# Substitutions in a minibinder against ribosome-binding factor A

The target is ribosome-binding factor A from Spirochaetaceae: MASFRRERIANLIREEVSRLILRGEIKDPRVDTLVSVHRVEVSKDLDTARLFVGGFLDEAALETCVEGLNSAAGFIQARLARAIQTRNTPKVRFYLDRSIEEGFAMNQRLKELGSETSDGEVSKAPDERTDSSG

The starting design is an 88-residue minibinder: SEERERFIREIEELIEEADELREMAKELGDKRAAYFLKRLRKLIALLLKFAKTVDDSEESDSAIRWALNEYRERAEMMKRELEEERRQ

Predicted complex (target, then binder):
């Protein structure tokens, strides 16, 4: 059925793109590995996909990450083409997922708690550095 | 409340799982996974502090449930990646 095919493709896109982010394979420095794809909407003709992104960052940082993901959209589409092996791979465009109010509230509260407990351990953007003690 | 106590136990269990996954990442030499799990563990620990200090309410319990589900899903994704990596 056409609706099952779109839903299956949407799930595959969600899984594969979240995997690319998690593994740090998207090399734009604006992309944080704590971000993931929450929801995917694939068009009826399977030409385009809208990917809604959330994560454990404040809204401004999430918007910056979305910009980085859109900058890498071509790379992501090419990787999807190999992973999904469909006849046509949808073009991808990323959006901030604004549907989760609890997520934004929790992210703000955790940020406040992290500031109160900043006794020398500062979270930084991921790089290739190894920390054998931790 | 009973719901809050259950969340606290689940958060504590997730911390233990994150620690185990981080050790697996280190054994595999997967520096990116180890760093990701370090960051995730810090977030889970902050959630635990939040759950233990904030008064019970539907709003706070809903926020805790959301964060716990998100952290659990991220840990599960990383676990699958590490298990696949260990096999090859």
């Amino acid at each position: 059925m056409a609706s099952f095919r779109r839903e299956r493709i949407a799930n595959l896109i969600r899984e594969e793109v979240s995997r690319l982010i998690l593994r740090g394979e998207i090399k734009d420095p604006r992309v944080d590995t704590l971000v993931s794809v929450h929801r995917v909407e694939v068009s009826k003709d399977l030409d385009t996909a809208r990917l809604f992104v959330g994560g454990f960052l404040d809204e401004a940082a999430l918007e910056t990450c979305v910009e980085g993901l859109n900058s890498a959209a071509g790379f992501i589409q090419a990787r999807l083409a190999r992973a999904i092996q469909t006849r046509n791979t949808p073009k991808v465009r990323f959006y901030l997922d604004r549907s989760i109010e609890e997520g934004f509230a929790m992210n703000q509260r955790l940020k406040e708690l992290g500031s109160e407990t900043s006794d020398g351990e500062v979270s930084k953007a991921p790089d290739e550095r190894t920390d054998s003690s931790g | 409340s009973e719901e809050r106590e259950r969340f606290i136990r689940e958060i504590e269990e997730l911390i233990e799982e994150a620690d185990e996954l981080r050790e697996m990442a280190k054994e595999l030499g997967d520096k990116r996974a180890a760093y990701f799990l370090k960051r995730l563990r810090k977030l889970i620990a902050l959630l635990l502090k939040f759950a233990k200090t904030v008064d019970d309410s539907e709003e706070s319990d809903s926020a805790i449930r959301w964060a716990l589900n998100e952290y659990r899903e991220r840990a599960e994704m990383m676990k699958r990646e590490l298990e696949e990596e260990r096999r090859q």

Every structure and binding outcome here comes from computation rather than experiment.

The binder meets the site with its second and third helices. The target offers hydrophobic surface at Leu22, Leu34 and Phe56, and along a helix bearing Met106 and Leu113. Its polar features include Ser36 and His38 on a strand, Asp32 in a loop, and Arg14, Arg19 and Arg23 on another helix.

## p.Leu47Val

I'd call p.Leu47Val neutral for predicted binding, so the starting design stays. On binder helix 2, Leu47 rests against target Met106, whereas the shorter valine only grazes target Phe56, Met106 and Leu110. Looser packing seems tolerable here.

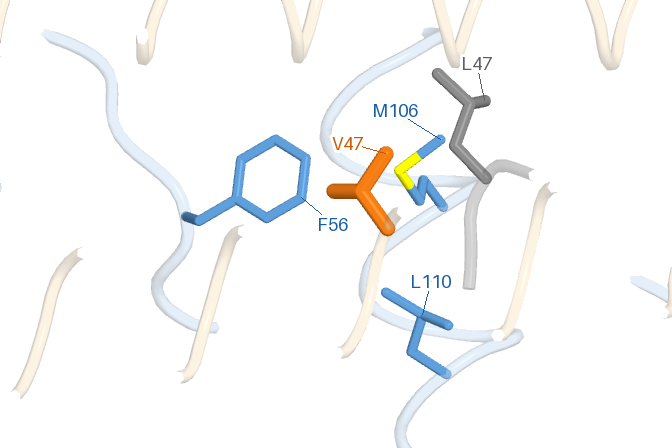
The p.Leu47Val substitution, with the old side chain in gray, the new in orange, and target Phe56, Met106 and Leu110 in blue. Here and below, any dashes link polar atoms that lie close in one sampled model; a bond that most other predictions lack is treated as absent in the text.

## p.Val54Gln and p.Arg74Asn

For the mutant with p.Val54Gln and p.Arg74Asn, predicted binding strength shrinks, and both are dropped. Val54, in a binder loop, only brushes target Arg109. Arg74, on helix 3, hydrogen-bonds to the backbone of target Leu34 and packs against Leu34 and Ser36. Losing the arginine looks the likelier cause, but the substitutions come together and the mutant cannot be placed reliably on the target.

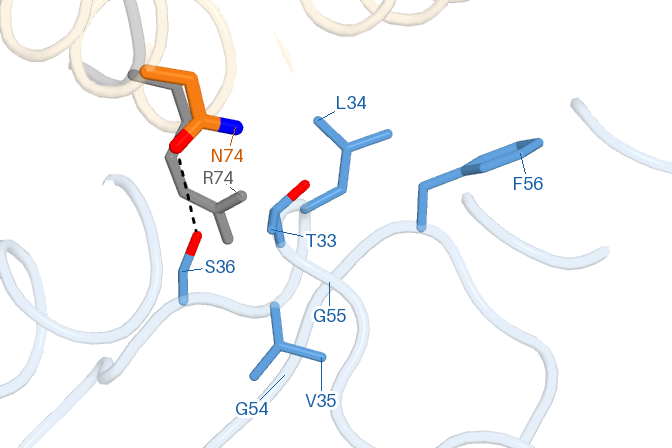
The p.Arg74Asn substitution with target Leu34, Val35, Ser36 and Phe56.

## p.Arg32His

The substitution p.Arg32His greatly strengthens predicted binding and gives the best design so far. Arg32, on binder helix 2, puts a positive charge near that of target Lys27. Histidine instead hydrogen-bonds to the target backbone at Leu22 and Arg23 and lies against Arg23. Being compact and mostly uncharged, it probably relieves repulsion while supplying a polar anchor.

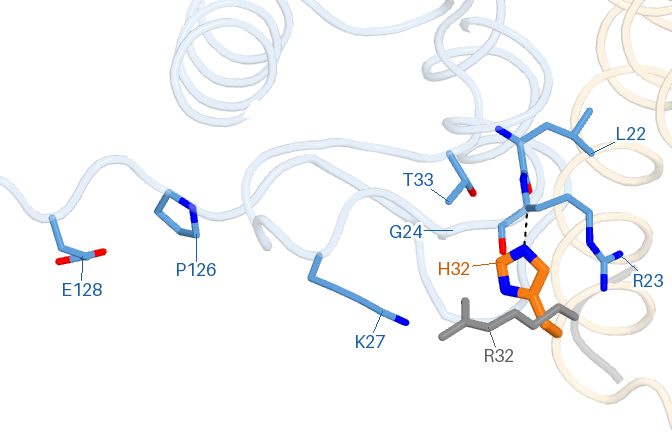
The p.Arg32His substitution with target Leu22, Arg23 and Lys27.

## p.Phe36Val and p.Glu70Thr

Computed affinity following p.Phe36Val and p.Glu70Thr turns out far lower, and neither is kept. Phe36, on binder helix 2, sits against target Leu22, Thr33 and Leu34, which valine scarcely reaches. On helix 3, Glu70 hydrogen-bonds to target His38 and contacts His38 and Phe56; threonine retains only the Phe56 contact. Packing and a hydrogen bond fade together, so neither substitution can be singled out.

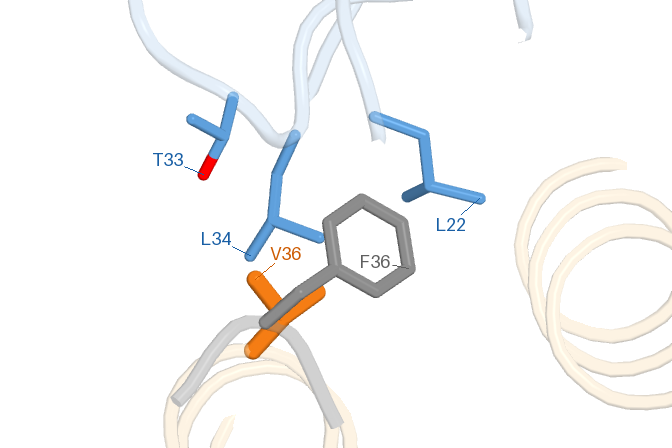
The p.Phe36Val substitution with target Leu22, Thr33 and Leu34.

## p.Arg74Asp

With p.Arg74Asp, the direction of predicted binding is steeply downward, and the mutant is discarded. In the best design so far, Arg74 hydrogen-bonds to target Ser36 and the Leu34 backbone. Aspartate yields no dependable model of the complex. Its short, negative side chain presumably cannot replace a long hydrogen-bond donor.

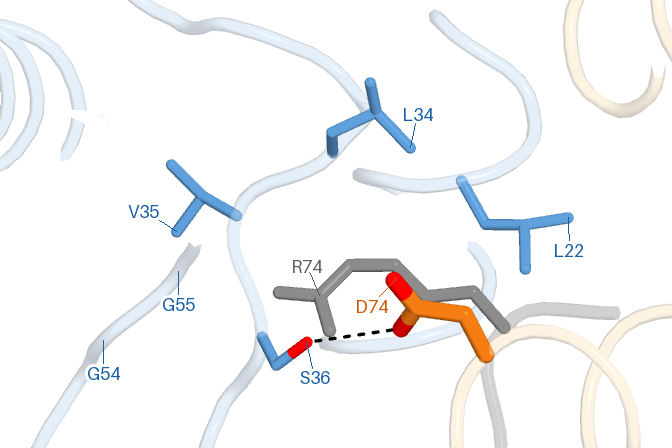
The p.Arg74Asp substitution with target Leu34, Val35 and Ser36.

## p.Glu70Pro

The binder is changed by p.Glu70Pro, and what follows for modelled binding is impairment, so Glu70 stays. Proline gives up glutamate's hydrogen bond to target His38 and its packing against Phe56, merely skimming target Ser36 and His38. Binder Ser62 also loses its hydrogen bond to target Glu102. Lacking a backbone amide hydrogen, proline may disturb helix 3 itself.

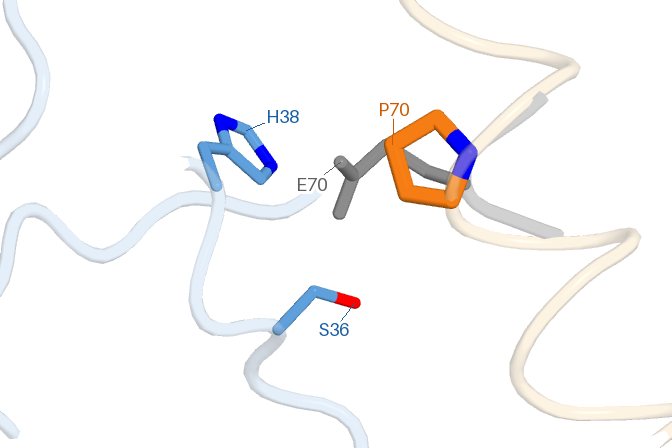
The p.Glu70Pro substitution with target Ser36 and His38, the old binder overlaid on the new pose.

## p.Arg74Lys

I'd call p.Arg74Lys a winner for predicted binding, and it joins His32 in the best design so far. Lysine preserves arginine's hydrogen bonds to target Ser36 and the Leu34 backbone, adds one to the Val35 backbone, and contacts target Phe56. Its small ammonium tip on a flexible chain may fit this cluster of oxygen atoms better than a broad guanidinium group.

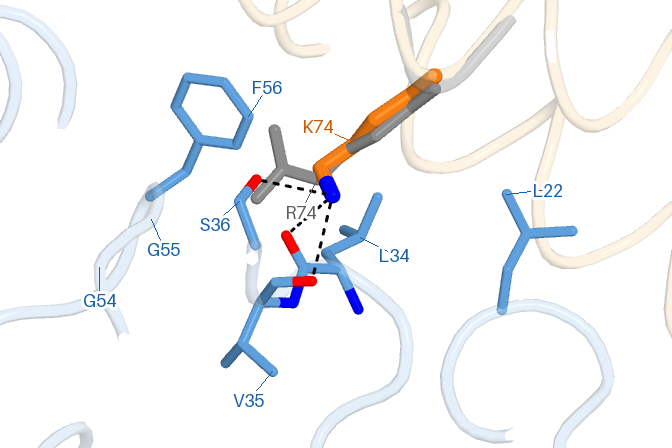
The p.Arg74Lys substitution with target Leu34, Val35, Ser36 and Phe56.

## p.His32Trp

For the p.His32Trp mutant, expected binding strength shrinks sharply, so histidine remains. Tryptophan keeps the hydrogen bonds to the target backbone at Leu22 and Arg23 and adds packing against target Gly24 and Pro126, while binder Glu70 leaves target Phe56. These contacts do not explain so large a loss, which cautions against equating more contact with a better design.

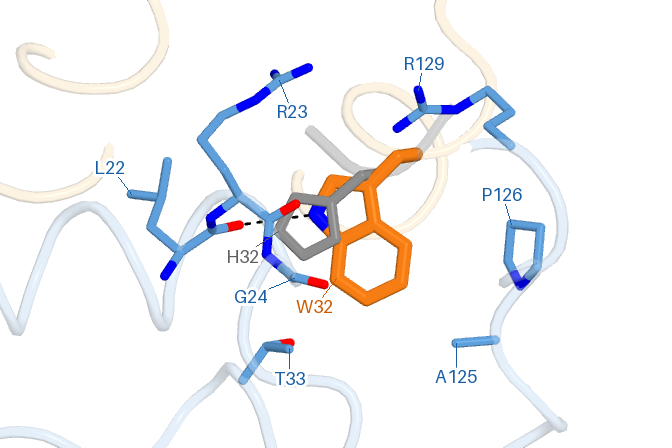
The p.His32Trp substitution with target Leu22, Arg23, Gly24 and Pro126.

## p.Trp66His and p.Met77Trp

Together, p.Trp66His and p.Met77Trp severely weaken predicted binding, and the pair is set aside. Both lie on binder helix 3. Trp66 covers target Phe56, Ile100 and Gly103, whereas histidine just reaches target Glu102. Met77 fits against target Ser18 and Leu22, whereas tryptophan makes only glancing contact with Glu15 and Leu22. A rigid ring may be unable to settle where flexible methionine does, though both positions lose packing.

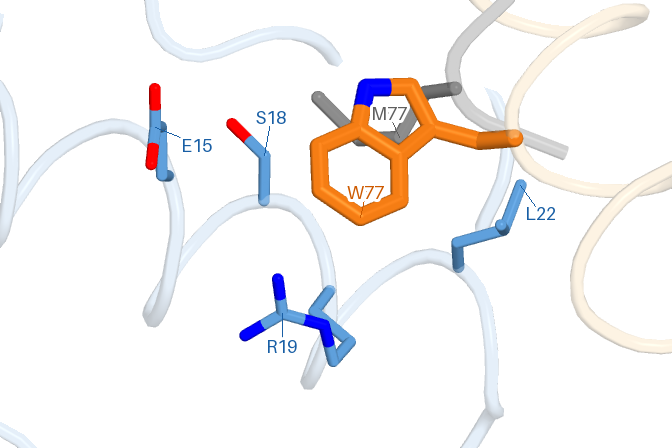
The p.Met77Trp substitution with target Glu15, Ser18, Arg19 and Leu22.

## p.Trp66His and p.Leu68Ala

Predicted affinity following p.Trp66His and p.Leu68Ala turns out higher, and both enter the best design so far. Trp66's packing against target Phe56, Ile100 and Gly103 disappears, and neither His66 nor position 68, before or after, holds a lasting target contact. Elsewhere, binder Leu43, Ala67 and Glu70 gain contact with target Leu34, Met106 and Ser36, respectively, while Glu70 leaves Phe56.

Helix 3 may therefore seat itself differently, though neither substitution can take sole credit. Since p.Trp66His appears in this mutant too, p.Met77Trp becomes the likelier cause of the preceding loss.

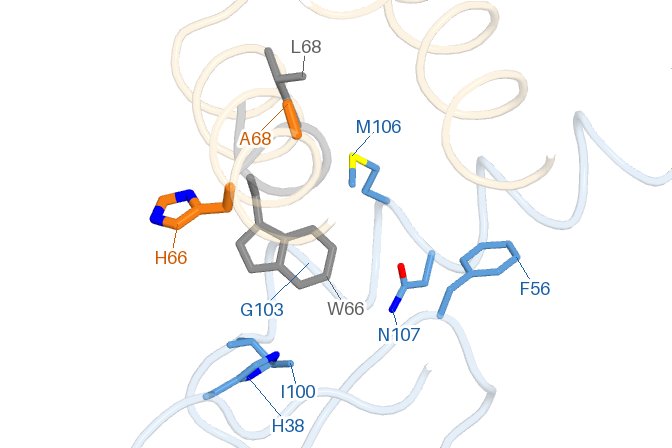
The p.Trp66His and p.Leu68Ala substitutions with target Phe56, Ile100, Gly103 and Met106.

## p.Glu5Arg and p.Phe36Val

With p.Glu5Arg and p.Phe36Val, computed binding moves in no clear direction, and neither is adopted. Position 5, on binder helix 1, has no stable target contact with either side chain. Valine at 36 again loosens the packing against target Leu22, Thr33 and Leu34, this time without evident cost.

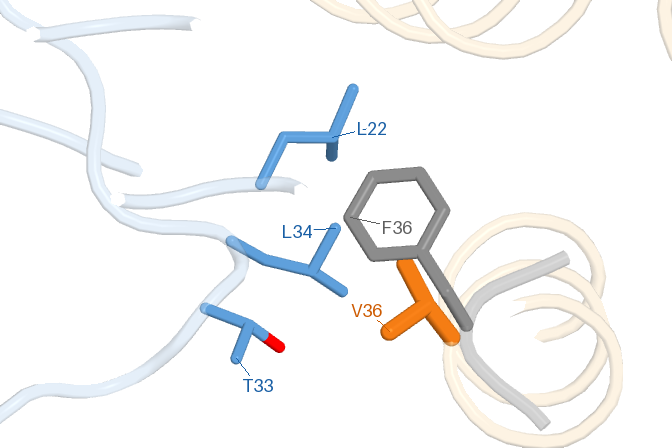
The p.Phe36Val substitution beside target Leu22, Thr33 and Leu34.

## p.Lys52Arg

The binder is changed by p.Lys52Arg, with no net effect on predicted binding, so Lys52 stays. Neither side chain at this helix 2 position engages the target consistently, and the positive charge is conserved, which probably leaves the interface undisturbed.

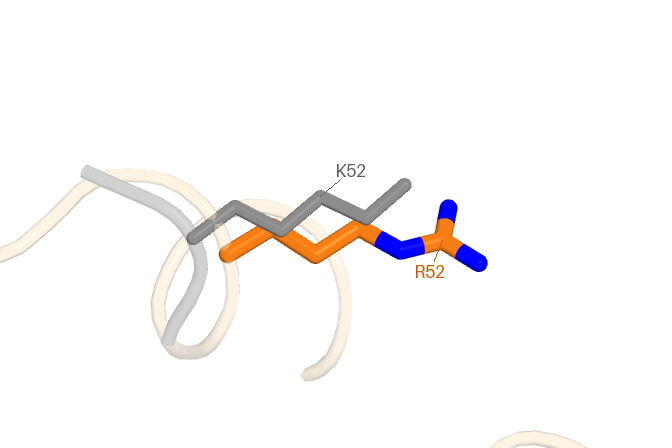
The p.Lys52Arg substitution, with no target residue near enough to draw.

## p.Arg39Met

I'd call p.Arg39Met a loser for predicted binding, and it is rejected. Arg39, on binder helix 2, forms a salt bridge with target Asp32, hydrogen-bonds to Thr33 and lies along Leu34. Methionine keeps only a faint contact with Leu34, and binder Ala67 parts from target Met106. This target loop appears to need arginine's charged, hydrogen-bonding tip as well as its length.

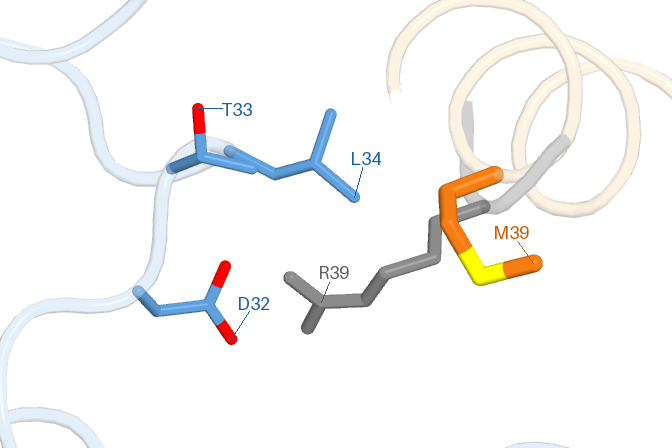
The p.Arg39Met substitution with target Asp32, Thr33 and Leu34.

## p.Glu59Lys and p.Ser60Glu

For the mutant with p.Glu59Lys and p.Ser60Glu, modelled binding strength persists at about the same level, and neither is retained. Both original helix 3 residues lack a regular target partner, as does Lys59. Glu60 gains a salt bridge to target Arg109, while binder Ala67 loses target Met106. The changes may offset each other, or the bridge may barely repay the cost of displacing water.

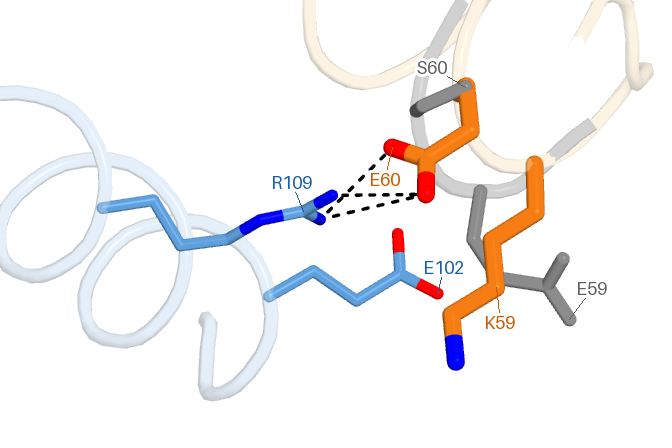
The p.Ser60Glu and p.Glu59Lys substitutions with target Glu102 and Arg109.

## p.Phe36Val

Alone, p.Phe36Val leaves predicted binding essentially unchanged, and Phe36 stays. Valine withdraws from target Leu22, Thr33 and Leu34, so the ring's close packing seems dispensable in this design. The earlier large loss alongside p.Glu70Thr could reflect that partner, the combination or the different background.

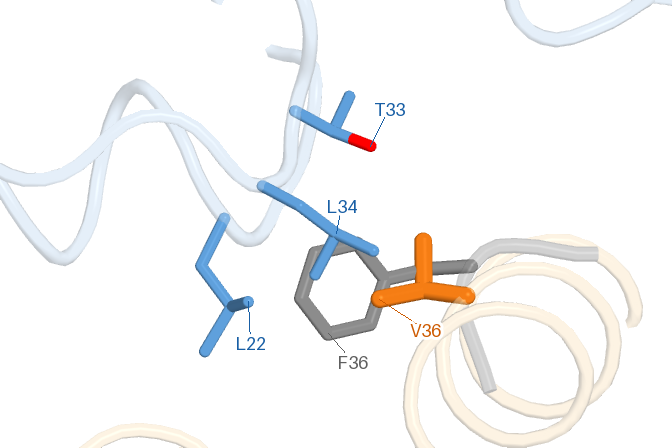
The p.Phe36Val substitution near target Leu22, Thr33 and Leu34.

## p.Phe36Glu and p.Glu81Val

Expected affinity following p.Phe36Glu and p.Glu81Val turns out much lower, and both are dropped. Glu36 contacts target Thr33 but loses Leu22 and Leu34. On binder helix 3, Val81 still meets target Arg19 and Arg23 but lacks Glu81's salt bridge to Arg19. The binder shifts, and its Asp30 loses a salt bridge to target Arg23. Placing a charge beside leucines and removing one beside arginines could both contribute.

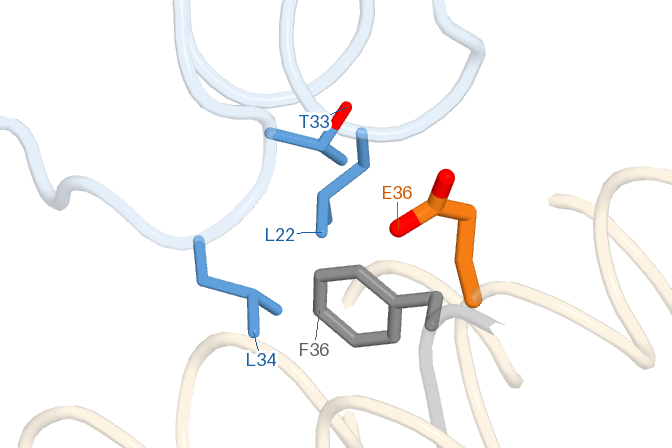
The p.Phe36Glu substitution with target Leu22, Thr33 and Leu34.

## p.Leu47Val and p.Glu70Thr

With p.Leu47Val and p.Glu70Thr, predicted binding moves neither up nor down appreciably, and the best design so far stands. Val47 maintains leucine's contact with target Met106. Thr70 loses glutamate's hydrogen bond to target His38 and most of its contact with Ser36. That bond thus seems optional here, suggesting that proline's earlier penalty involves the helix backbone.

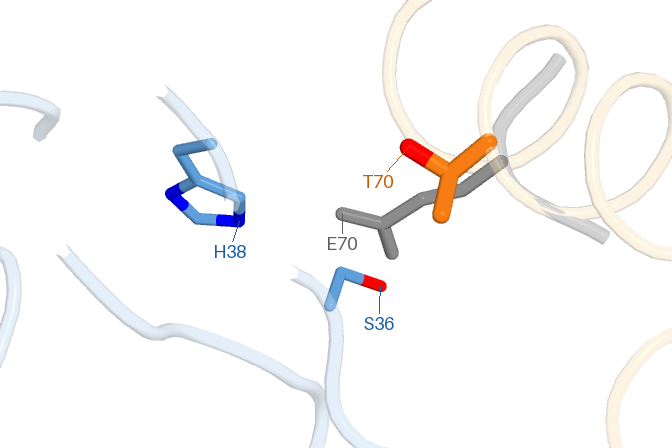
The p.Glu70Thr substitution with target Ser36 and His38.

## p.Lys52Arg and p.Ala63Phe

The binder is changed by p.Lys52Arg and p.Ala63Phe, and no net effect on computed binding follows, so neither is kept. Position 52 still has no firm target contact. On helix 3, Ala63 touches target Met106, and phenylalanine extends this to target Phe56, Gly103, Asn107 and Leu110. Binder Ala67 loses Met106, however, so the ring may simply redistribute the packing.

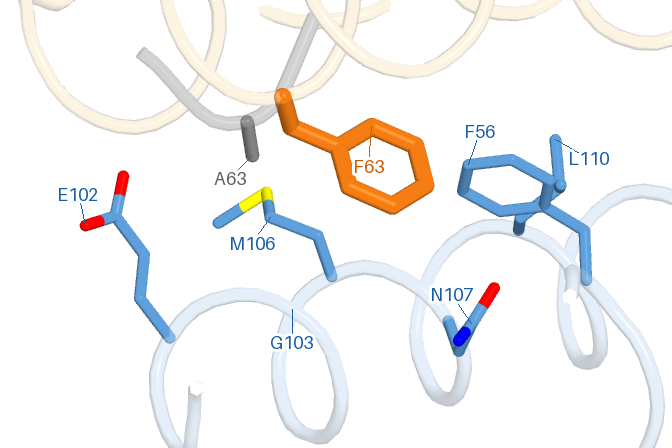
The p.Ala63Phe substitution with target Phe56, Gly103, Met106, Asn107 and Leu110.

## The final design

The best design overall carries p.Arg32His, p.Trp66His, p.Leu68Ala and p.Arg74Lys, and is predicted to bind far better than the starting design.

Its sequence is: SEERERFIREIEELIEEADELREMAKELGDKHAAYFLKRLRKLIALLLKFAKTVDDSEESDSAIRHAANEYREKAEMMKRELEEERRQ

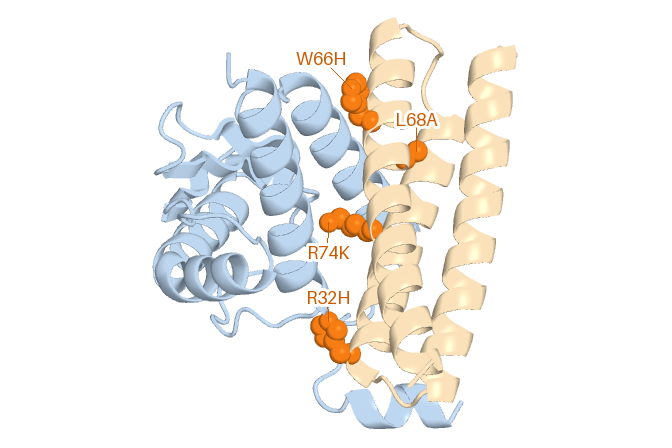
The final complex, with the target pale blue, the binder pale orange and side chains that differ from the start as orange spheres.

## What this target wants from a binder

The predictions favor three polar anchors on the binder. Position 32 suits a compact histidine that reaches the target backbone at Leu22 and Arg23. Position 39 suits arginine, paired with target Asp32. Position 74 suits a long, positive donor, preferably lysine, directed at target Leu34, Val35 and Ser36.

Around these, the favored model places binder Phe36, Leu43, Met77 and Met78 across the hydrophobic surface of target Leu22, Leu34 and Phe56, and binder Leu47, Phe50, Ala63 and Ala67 against target Met106. Binder Asp30, Glu73 and Glu81 pair with target Arg23, Arg14 and Arg19, respectively. The smaller His66 and Ala68 are favored as a pair. With them in place, valine is tolerated at binder position 36 or 47, and extra bulk at 63 brings no evident gain.

The predictions disfavor arginine or tryptophan at binder position 32, methionine at 39, proline at 70 and aspartate at 74. On evidence from double mutants only, they also counsel against asparagine at 74, tryptophan at 77, glutamate at 36 with valine at 81, and valine at 36 with threonine at 70.